The target was an Ig-like domain-containing protein from spiders (Araneoidea), possibly a single domain of a larger chain. Its site consisted mainly of β-strands near the two ends of the sequence, together with the C-terminal tail.

Target: MKTVQFECEAKGSRPPAIISWRKGSYKLKNAETRVSAQGNVTTSTLTITATSDDNGKFLYCQADNPAIPGSAIEDGWKLDVHCR

Starting nanobody: QVQLQESGGGLVMTGGSLRLSCAVSGRSLSDYNMAWFRQAPGKEREFVSGMKGSGRMRYSADSVKDRFTISRDKTKNTVYLQMNSLKPEDTAVYYCAAVSSRDPTASTYAEDWSYWGQGTQVTVSS

In silico complex, binder last:
Amino acid sequence: MKTVQFECEAKGSRPPAIISWRKGSYKLKNAETRVSAQGNVTTSTLTITATSDDNGKFLYCQADNPAIPGSAIEDGWKLDVHCR
Amino acid sequence: QVQLQESGGGLVMTGGSLRLSCAVSGRSLSDYNMAWFRQAPGKEREFVSGMKGSGRMRYSADSVKDRFTISRDKTKNTVYLQMNSLKPEDTAVYYCAAVSSRDPTASTYAEDWSYWGQGTQVTVSS
Repeated sequence: MKTVQFECEAKGSRPPAIISWRKGSYKLKNAETRVSAQGNVTTSTLTITATSDDNGKFLYCQADNPAIPGSAIEDGWKLDVHCR
Repeated sequence: QVQLQESGGGLVMTGGSLRLSCAVSGRSLSDYNMAWFRQAPGKEREFVSGMKGSGRMRYSADSVKDRFTISRDKTKNTVYLQMNSLKPEDTAVYYCAAVSSRDPTASTYAEDWSYWGQGTQVTVSS
């Protein structure tokens, strides 16, 4: 079982982007968010303690401009952090 | 053919800082997921930090969180590892590694990475 810190970064959104996380279809709520001093970079940090049940699932981050409905951009990685 | 060349290693005191560089040649670094691994004498290679080819996502081993930061500069086609609050336990040869950005996997296992640099030695003294 390994603990890994993930970060997701969204640049260029005004107002600052809202970053949310999900694993598969399940929304995660334990992320920390910070916004740069200029308000144009949002970074969200999520710590995952991965188990064998997590292998093959995708971890997604979604960045949404709250002023523009339907603007969400998503990126994701397949988890492979189990013991081999 | 992509080639990776690490630099910036050296001797540093406990509590010090060091920045490693990995110059990527032959291809754009955006074509690859990039990672740093390290290997201390008598140990297996250990994942340190990685970055998705998109540049939006990165991940790090818990042992280096809050101390080490992976970053990149696309204009220089170079990946960096900023190492702060260094400890003697960080002493190792540090390797840059790459795998196609089409690989969707956030792997921490050395065998899943396709291309490797030759390594740069970091030594942290008390």

All structures and binding effects were computational estimates, and none was tested experimentally. Numbering is sequential along each chain rather than by an antibody scheme. Substituted residues belong to the binder, and their contact partners to the target. Each round began from the best design so far, the parent sequence.

## Round 1

Lys52Arg, Met57Asn and Pro104Ile were combined. In CDR2, Lys52 had formed a salt bridge with target Asp75 and touched Trp77, while Met57 lay against Trp21, Cys61, Asp75 and Gly76. Pro104 in CDR3 had contacted Phe58 and Lys78. Predicted binding fell sharply, and no reliable pose emerged. Polar asparagine may have suited the largely nonpolar patch poorly, but no substitution could be singled out.

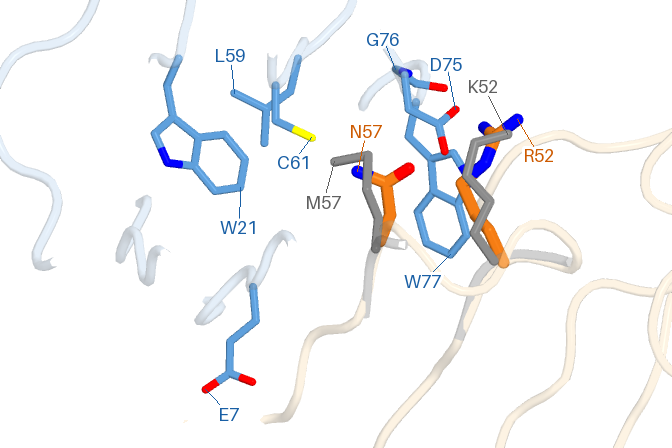
Met57Asn and Lys52Arg laid onto the earlier pose near target Trp21, Asp75 and Trp77, with old side chains gray, new ones orange and target residues blue. Dashes in these pictures mark polar contacts in a single prediction; the discussion ignores those that don't recur across predictions.

## Round 2

Tyr59Phe altered a CDR2 ring that rested on target Val4, Phe6 and Trp77. The variant was predicted to bind more strongly and became the parent sequence. Phenylalanine kept the same partners, suggesting that this hydrophobic surface suited a ring without a polar hydroxyl.

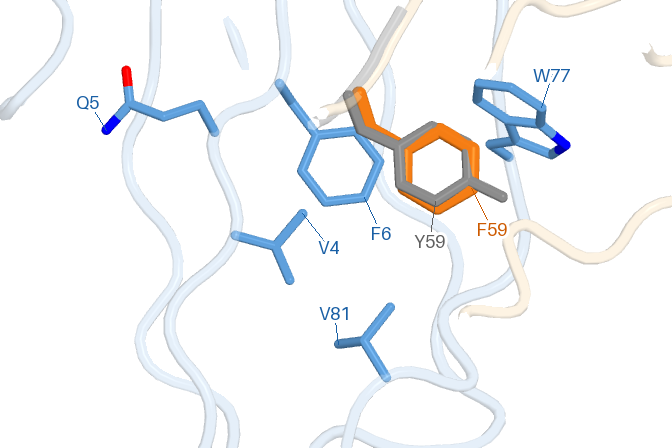
Tyr59Phe with target Val4, Phe6 and Trp77.

## Round 3

Asn33Thr changed a CDR1 residue lying against target Trp77. Modelled binding worsened greatly. Threonine still met Trp77, although binder Tyr109 lost contact with Asp80. These small differences did not explain so large a drop.

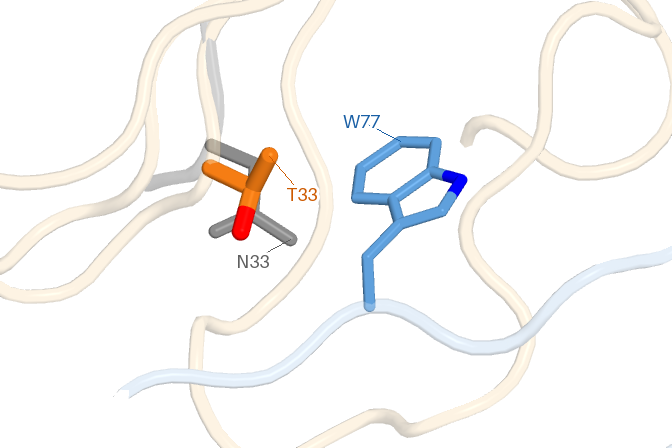
Asn33Thr beside target Trp77.

## Round 4

Arg58His replaced a CDR2 residue that paired with the backbone of target Glu7 and formed salt bridges with Glu7 and Glu9. Predicted binding went down. Histidine kept the backbone pairing and hydrogen-bonded to Glu7, but the salt bridges vanished, probably because it is shorter and mostly uncharged.

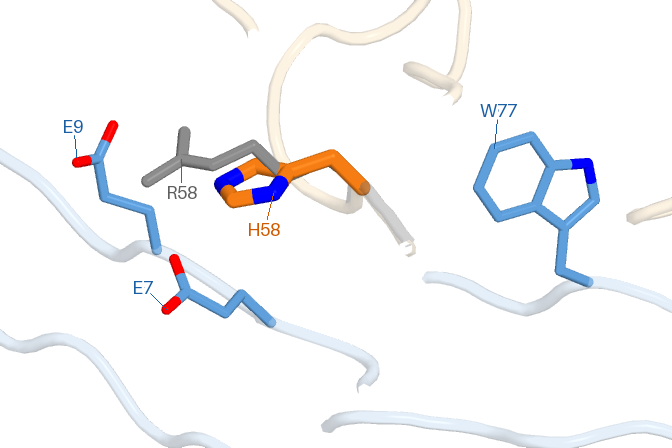
Arg58His with target Glu7 and Glu9.

## Round 5

Asn33Asp, Arg56Ala and Thr105Leu were introduced together. Asn33 had touched target Trp77, Arg56 had bonded to the Glu9 backbone and the Asp75 carboxylate, and Thr105 had contacted Trp77 and Asp80. Computed binding was far weaker than for the parent sequence, with no dependable pose. Removing positive charge and adding negative charge near an acidic surface may have contributed, though the effects were not separable.

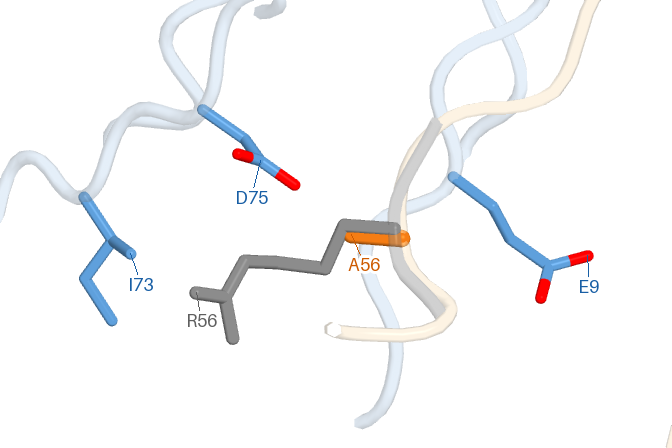
Arg56Ala near target Glu9, Ile73 and Asp75.

## Round 6

Pro104Gly and Tyr109His both lay in CDR3. Pro104 had touched target Phe58 and bonded to the Lys78 backbone, while Tyr109 lay along Asp80 and the tail from His82 to Arg84. Predicted binding improved, and both were carried forward.

Gly104 only grazed Trp77, whereas His109 hydrogen-bonded to the Asp80 and His82 backbones and rested against Asp80 and Arg84. Binder Met57 gained contact with Leu59, and binder Phe59 lost Val4. Glycine's flexibility or the smaller ring may have let the loop settle better.

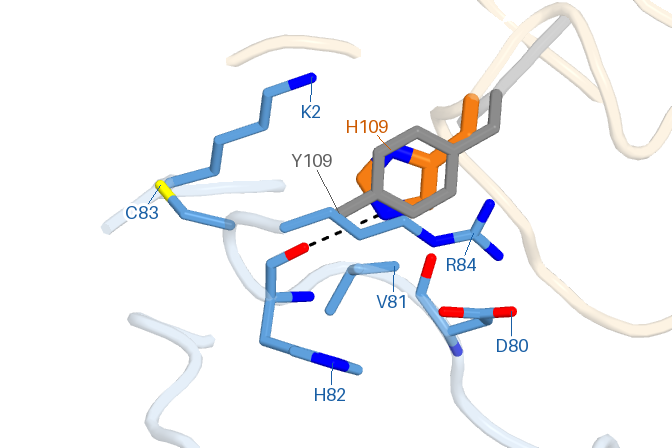
Tyr109His with target Asp80, His82 and Arg84.

## Round 7

Ser54Arg, Thr105Pro and Asp112Lys were combined. Ser54 had hydrogen-bonded to target Asp75, and Thr105 had contacted Trp77 and Lys78. Asp112 had formed a salt bridge with Arg84 but sat near the like-charged Asp80. Predicted binding went up, and all three entered the parent sequence.

Arg54 scarcely reached Asp75, Pro105 lay against Lys78 and Asp80, and Lys112 formed a salt bridge with Asp80 while approaching the like-charged Arg84. Binder Arg56 traded its Asp75 salt bridge for more contact with Cys8 and Glu9, and binder His109 lost its bond to Asp80. A stiffer loop or relief of repulsion at Asp80 could have helped, but neither was isolated.

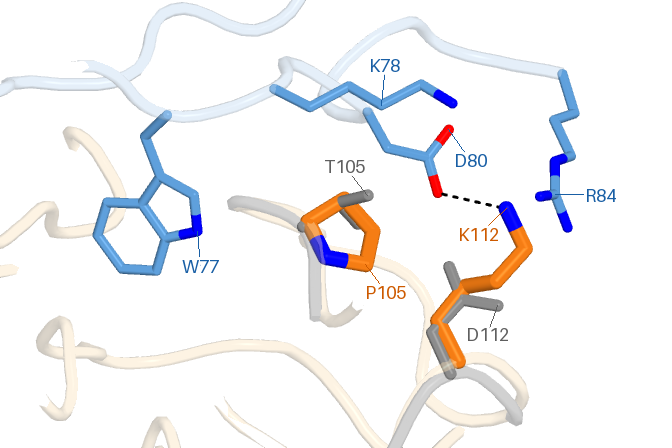
Thr105Pro and Asp112Lys with target Lys78, Asp80 and Arg84.

## Round 8

Met51Tyr changed a CDR2 residue that only brushed target Trp77. Modelled binding was on par with the parent sequence, which was retained. Tyrosine made equally little contact, consistent with a peripheral position.

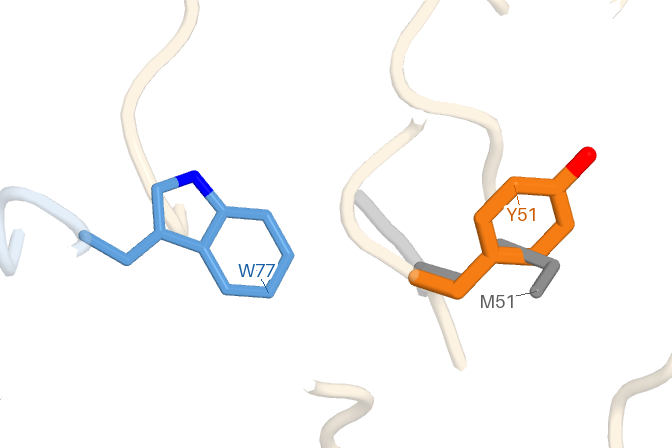
Met51Tyr near target Trp77.

## Round 9

Arg56Lys was paired with Arg58Glu. Arg56 had contacted target Cys8, Glu9, Cys61 and Asp75, and Arg58 had formed a salt bridge with Glu7. Predicted binding worsened severely, and the pose was uncertain. Glutamate would be expected to repel Glu7, although lysine's lack of arginine's broad hydrogen-bonding group may also have mattered.

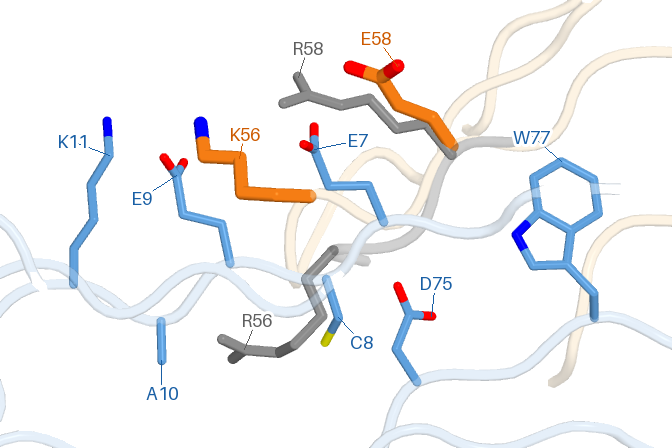
Arg56Lys and Arg58Glu with target Glu7, Glu9 and Asp75.

## Round 10

Ala106Phe and Ser107Ala altered the middle of CDR3. Ala106 had nestled against target Phe6 and Trp77 while pairing with the Lys78 and Asp80 backbones. Ser107 had hydrogen-bonded to both the side chain and backbone of Asp80. Computed binding dropped steeply.

Neither new residue held a consistent contact, and binder Phe59 and Thr108 lost Val81, the latter also losing its backbone bond to Asp80. Crowding by the ring, loss of the hydroxyl, or both may have dislodged the loop.

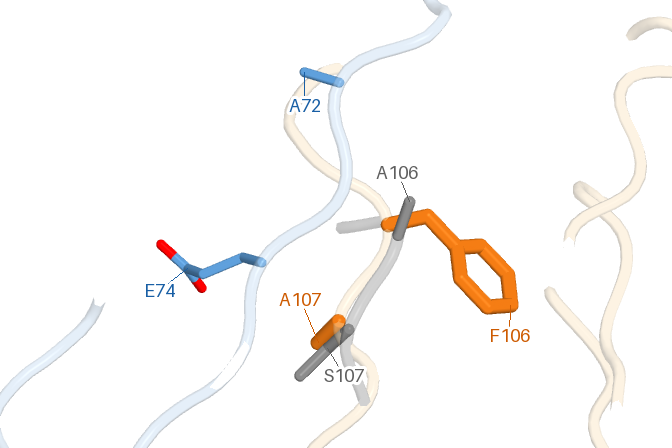
Ala106Phe and Ser107Ala, with the old binder laid onto the new pose, near target Ala72 and Glu74.

## Round 11

Ser107Tyr alone replaced the serine bonded to target Asp80. The variant was predicted to bind far more weakly. Tyrosine touched Asp80 without hydrogen bonding, and binder Thr108 and Asp62 lost backbone bonds to Asp80 and Thr3, respectively. Its hydroxyl probably lay too far from the main chain to stand in for serine's.

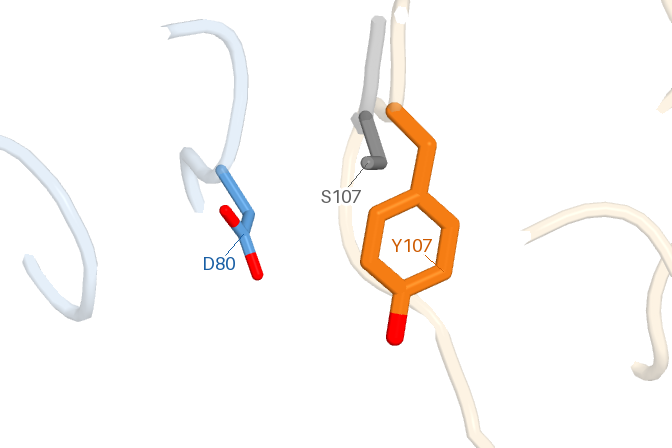
Ser107Tyr beside target Asp80.

## Round 12

Met57Ile changed the residue covering target Leu59, Cys61 and Asp75 through Trp77. Predicted binding held, and the parent sequence stayed. Isoleucine exchanged Leu59 for Phe6, and binder Arg58 gained a salt bridge with Glu9. The patch apparently accepted either hydrophobic shape.

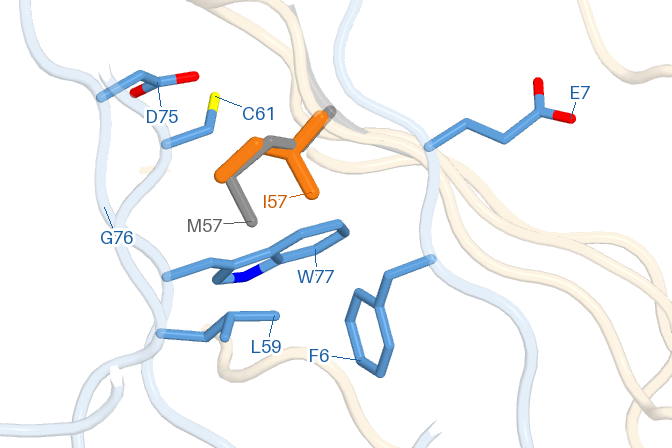
Met57Ile with target Phe6, Leu59, Cys61 and Trp77.

## Round 13

Ala106Asn enlarged the residue tucked against target Phe6 and Trp77. Modelled binding fell markedly. Asparagine preserved the backbone pairing, reached Leu79 and added a hydrogen bond to the Asp80 backbone, while binder Phe59 lost Val81. The added contacts presumably did not offset placing a larger, polar group in a tight hydrophobic space.

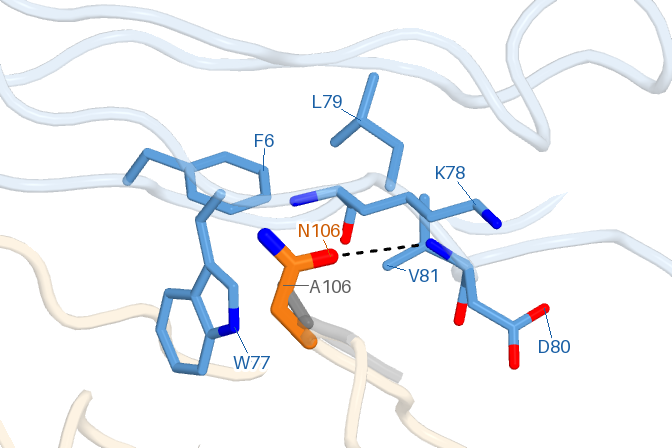
Ala106Asn with target Phe6, Trp77, Leu79 and Asp80.

## Round 14

Arg56Lys, Ala106Val and Thr108His were combined. Arg56 had spanned target Glu9 and Asp75, Ala106 had met Phe6 and Trp77, and Thr108 had bonded to the Asp80 backbone and touched Val81. Predicted binding was far below that of the parent sequence, and no credible pose was found. Crowding at 106 would fit the earlier variants, but the other substitutions could also have been responsible.

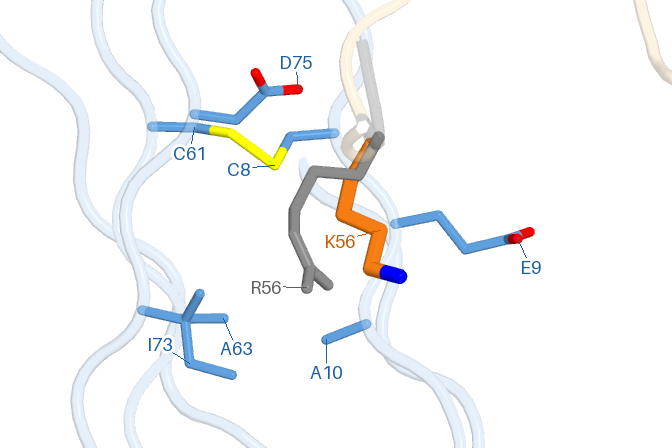
Arg56Lys with target Cys8, Glu9 and Asp75.

## Round 15

Ser107Tyr was paired with His109Asp. Ser107 had bonded to target Asp80, and His109 had contacted Asp80, His82 and Arg84. Computed binding worsened greatly. Asp109 formed a salt bridge with Arg84, but the hydrogen bonds from binder positions 107 to 109 disappeared. Because Ser107Tyr alone had been very unfavorable, the aspartate's own effect remained unclear.

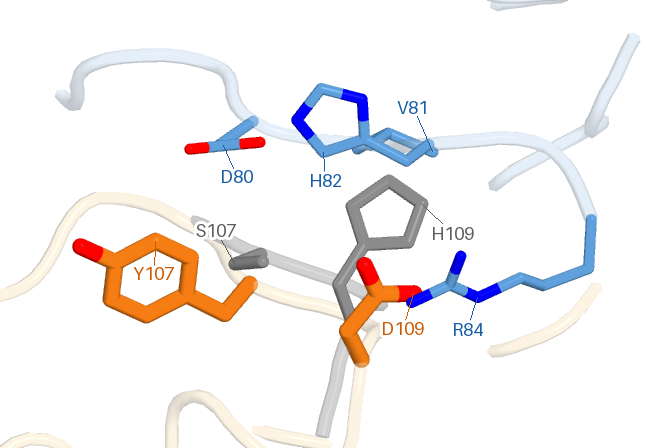
His109Asp and Ser107Tyr with target Asp80, His82 and Arg84.

## Round 16

Ser107Ile put a branched hydrocarbon in place of the hydroxyl bonded to target Asp80. Predicted binding declined steeply. Isoleucine met Val4 and Phe6 instead, and binder Thr108 and His109 both lost Asp80. New hydrophobic contact apparently could not replace a small polar anchor.

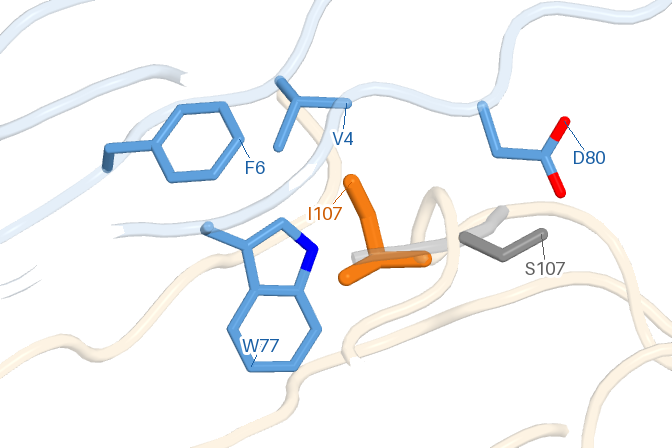
Ser107Ile with target Val4, Phe6 and Asp80.

## Round 17

Lys112Thr removed a charge that paired with target Asp80 but lay near Arg84. Modelled binding matched that of the parent sequence, which was kept. Threonine hardly touched either residue, so the lost attraction and lost repulsion may have cancelled.

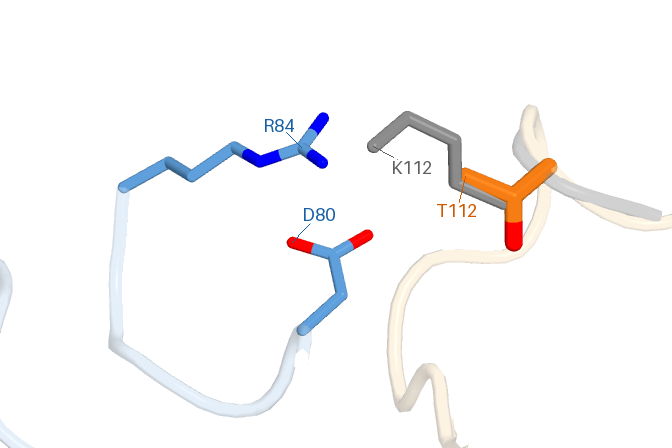
Lys112Thr near target Asp80 and Arg84.

## Round 18

Phe59Thr replaced the ring resting on target Val4, Phe6, Trp77 and Val81. Predicted binding worsened substantially. Threonine reached Phe6 and Trp77 but neither valine, probably leaving the hydrophobic surface underfilled.

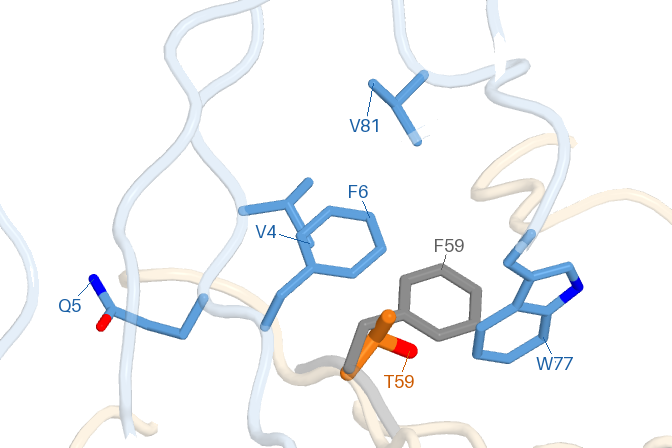
Phe59Thr with target Val4, Phe6, Trp77 and Val81.

## Round 19

Arg54Gln changed a CDR2 residue in marginal contact with target Asp75. Predicted binding stayed level, and the substitution was not adopted. Glutamine was similarly peripheral, suggesting that the positive charge contributed little.

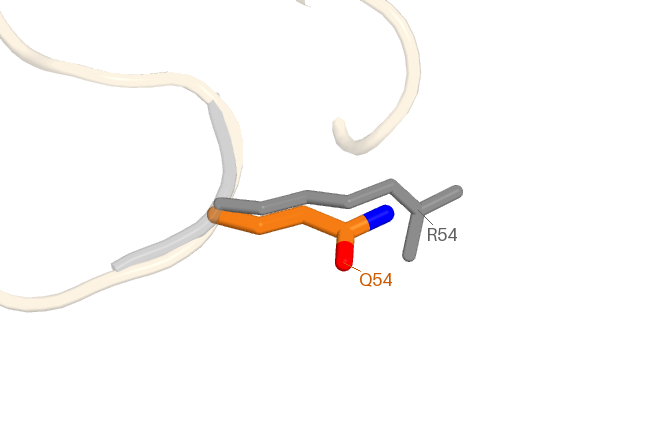
Arg54Gln, with no target residue close enough to be drawn.

## Final design and target preferences

The best design, from round 7, carried Ser54Arg, Tyr59Phe, Pro104Gly, Thr105Pro, Tyr109His and Asp112Lys. It was predicted to bind far better than the starting nanobody, with a confidently modelled interface.

Final nanobody: QVQLQESGGGLVMTGGSLRLSCAVSGRSLSDYNMAWFRQAPGKEREFVSGMKGRGRMRFSADSVKDRFTISRDKTKNTVYLQMNSLKPEDTAVYYCAAVSSRDGPASTHAEKWSYWGQGTQVTVSS

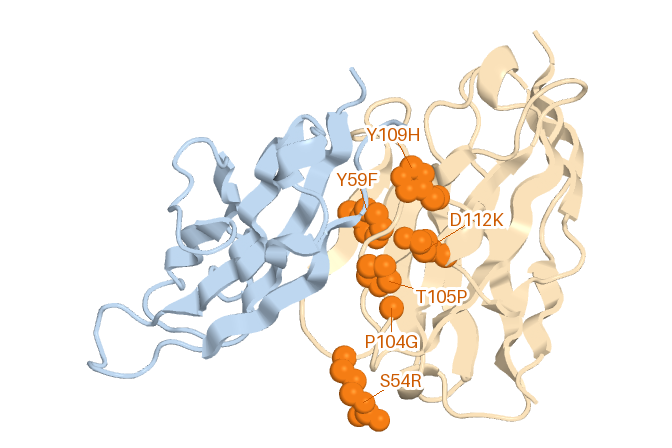
The final complex, with the target pale blue, the binder pale orange and side chains differing from the start as orange spheres.

The predictions favored backbone pairing along two target strands: binder residues 56 to 62 along Thr3 to Glu9, and 106 to 108 along Lys78 to Asp80. Between these, the hydrophobic surface around target Phe6 and Trp77 suited phenylalanine at binder 59, methionine or isoleucine at 57, and a small alanine at 106. Target Asp80 was best served by serine at 107, and Glu7 by arginine at 58.

The predictions also supported keeping binder Asn33, for unclear reasons, and Lys52 and Arg56 near the acidic residues, although these last two were only changed in combinations. Gly104, Pro105 and His109 were likewise favored only within groups, while positions 51, 54 and 112 tolerated the single substitutions tried. Enlarging 106 or 107, shrinking 59 and removing the positive charge at 58 were all predicted to weaken binding, even where new contacts formed.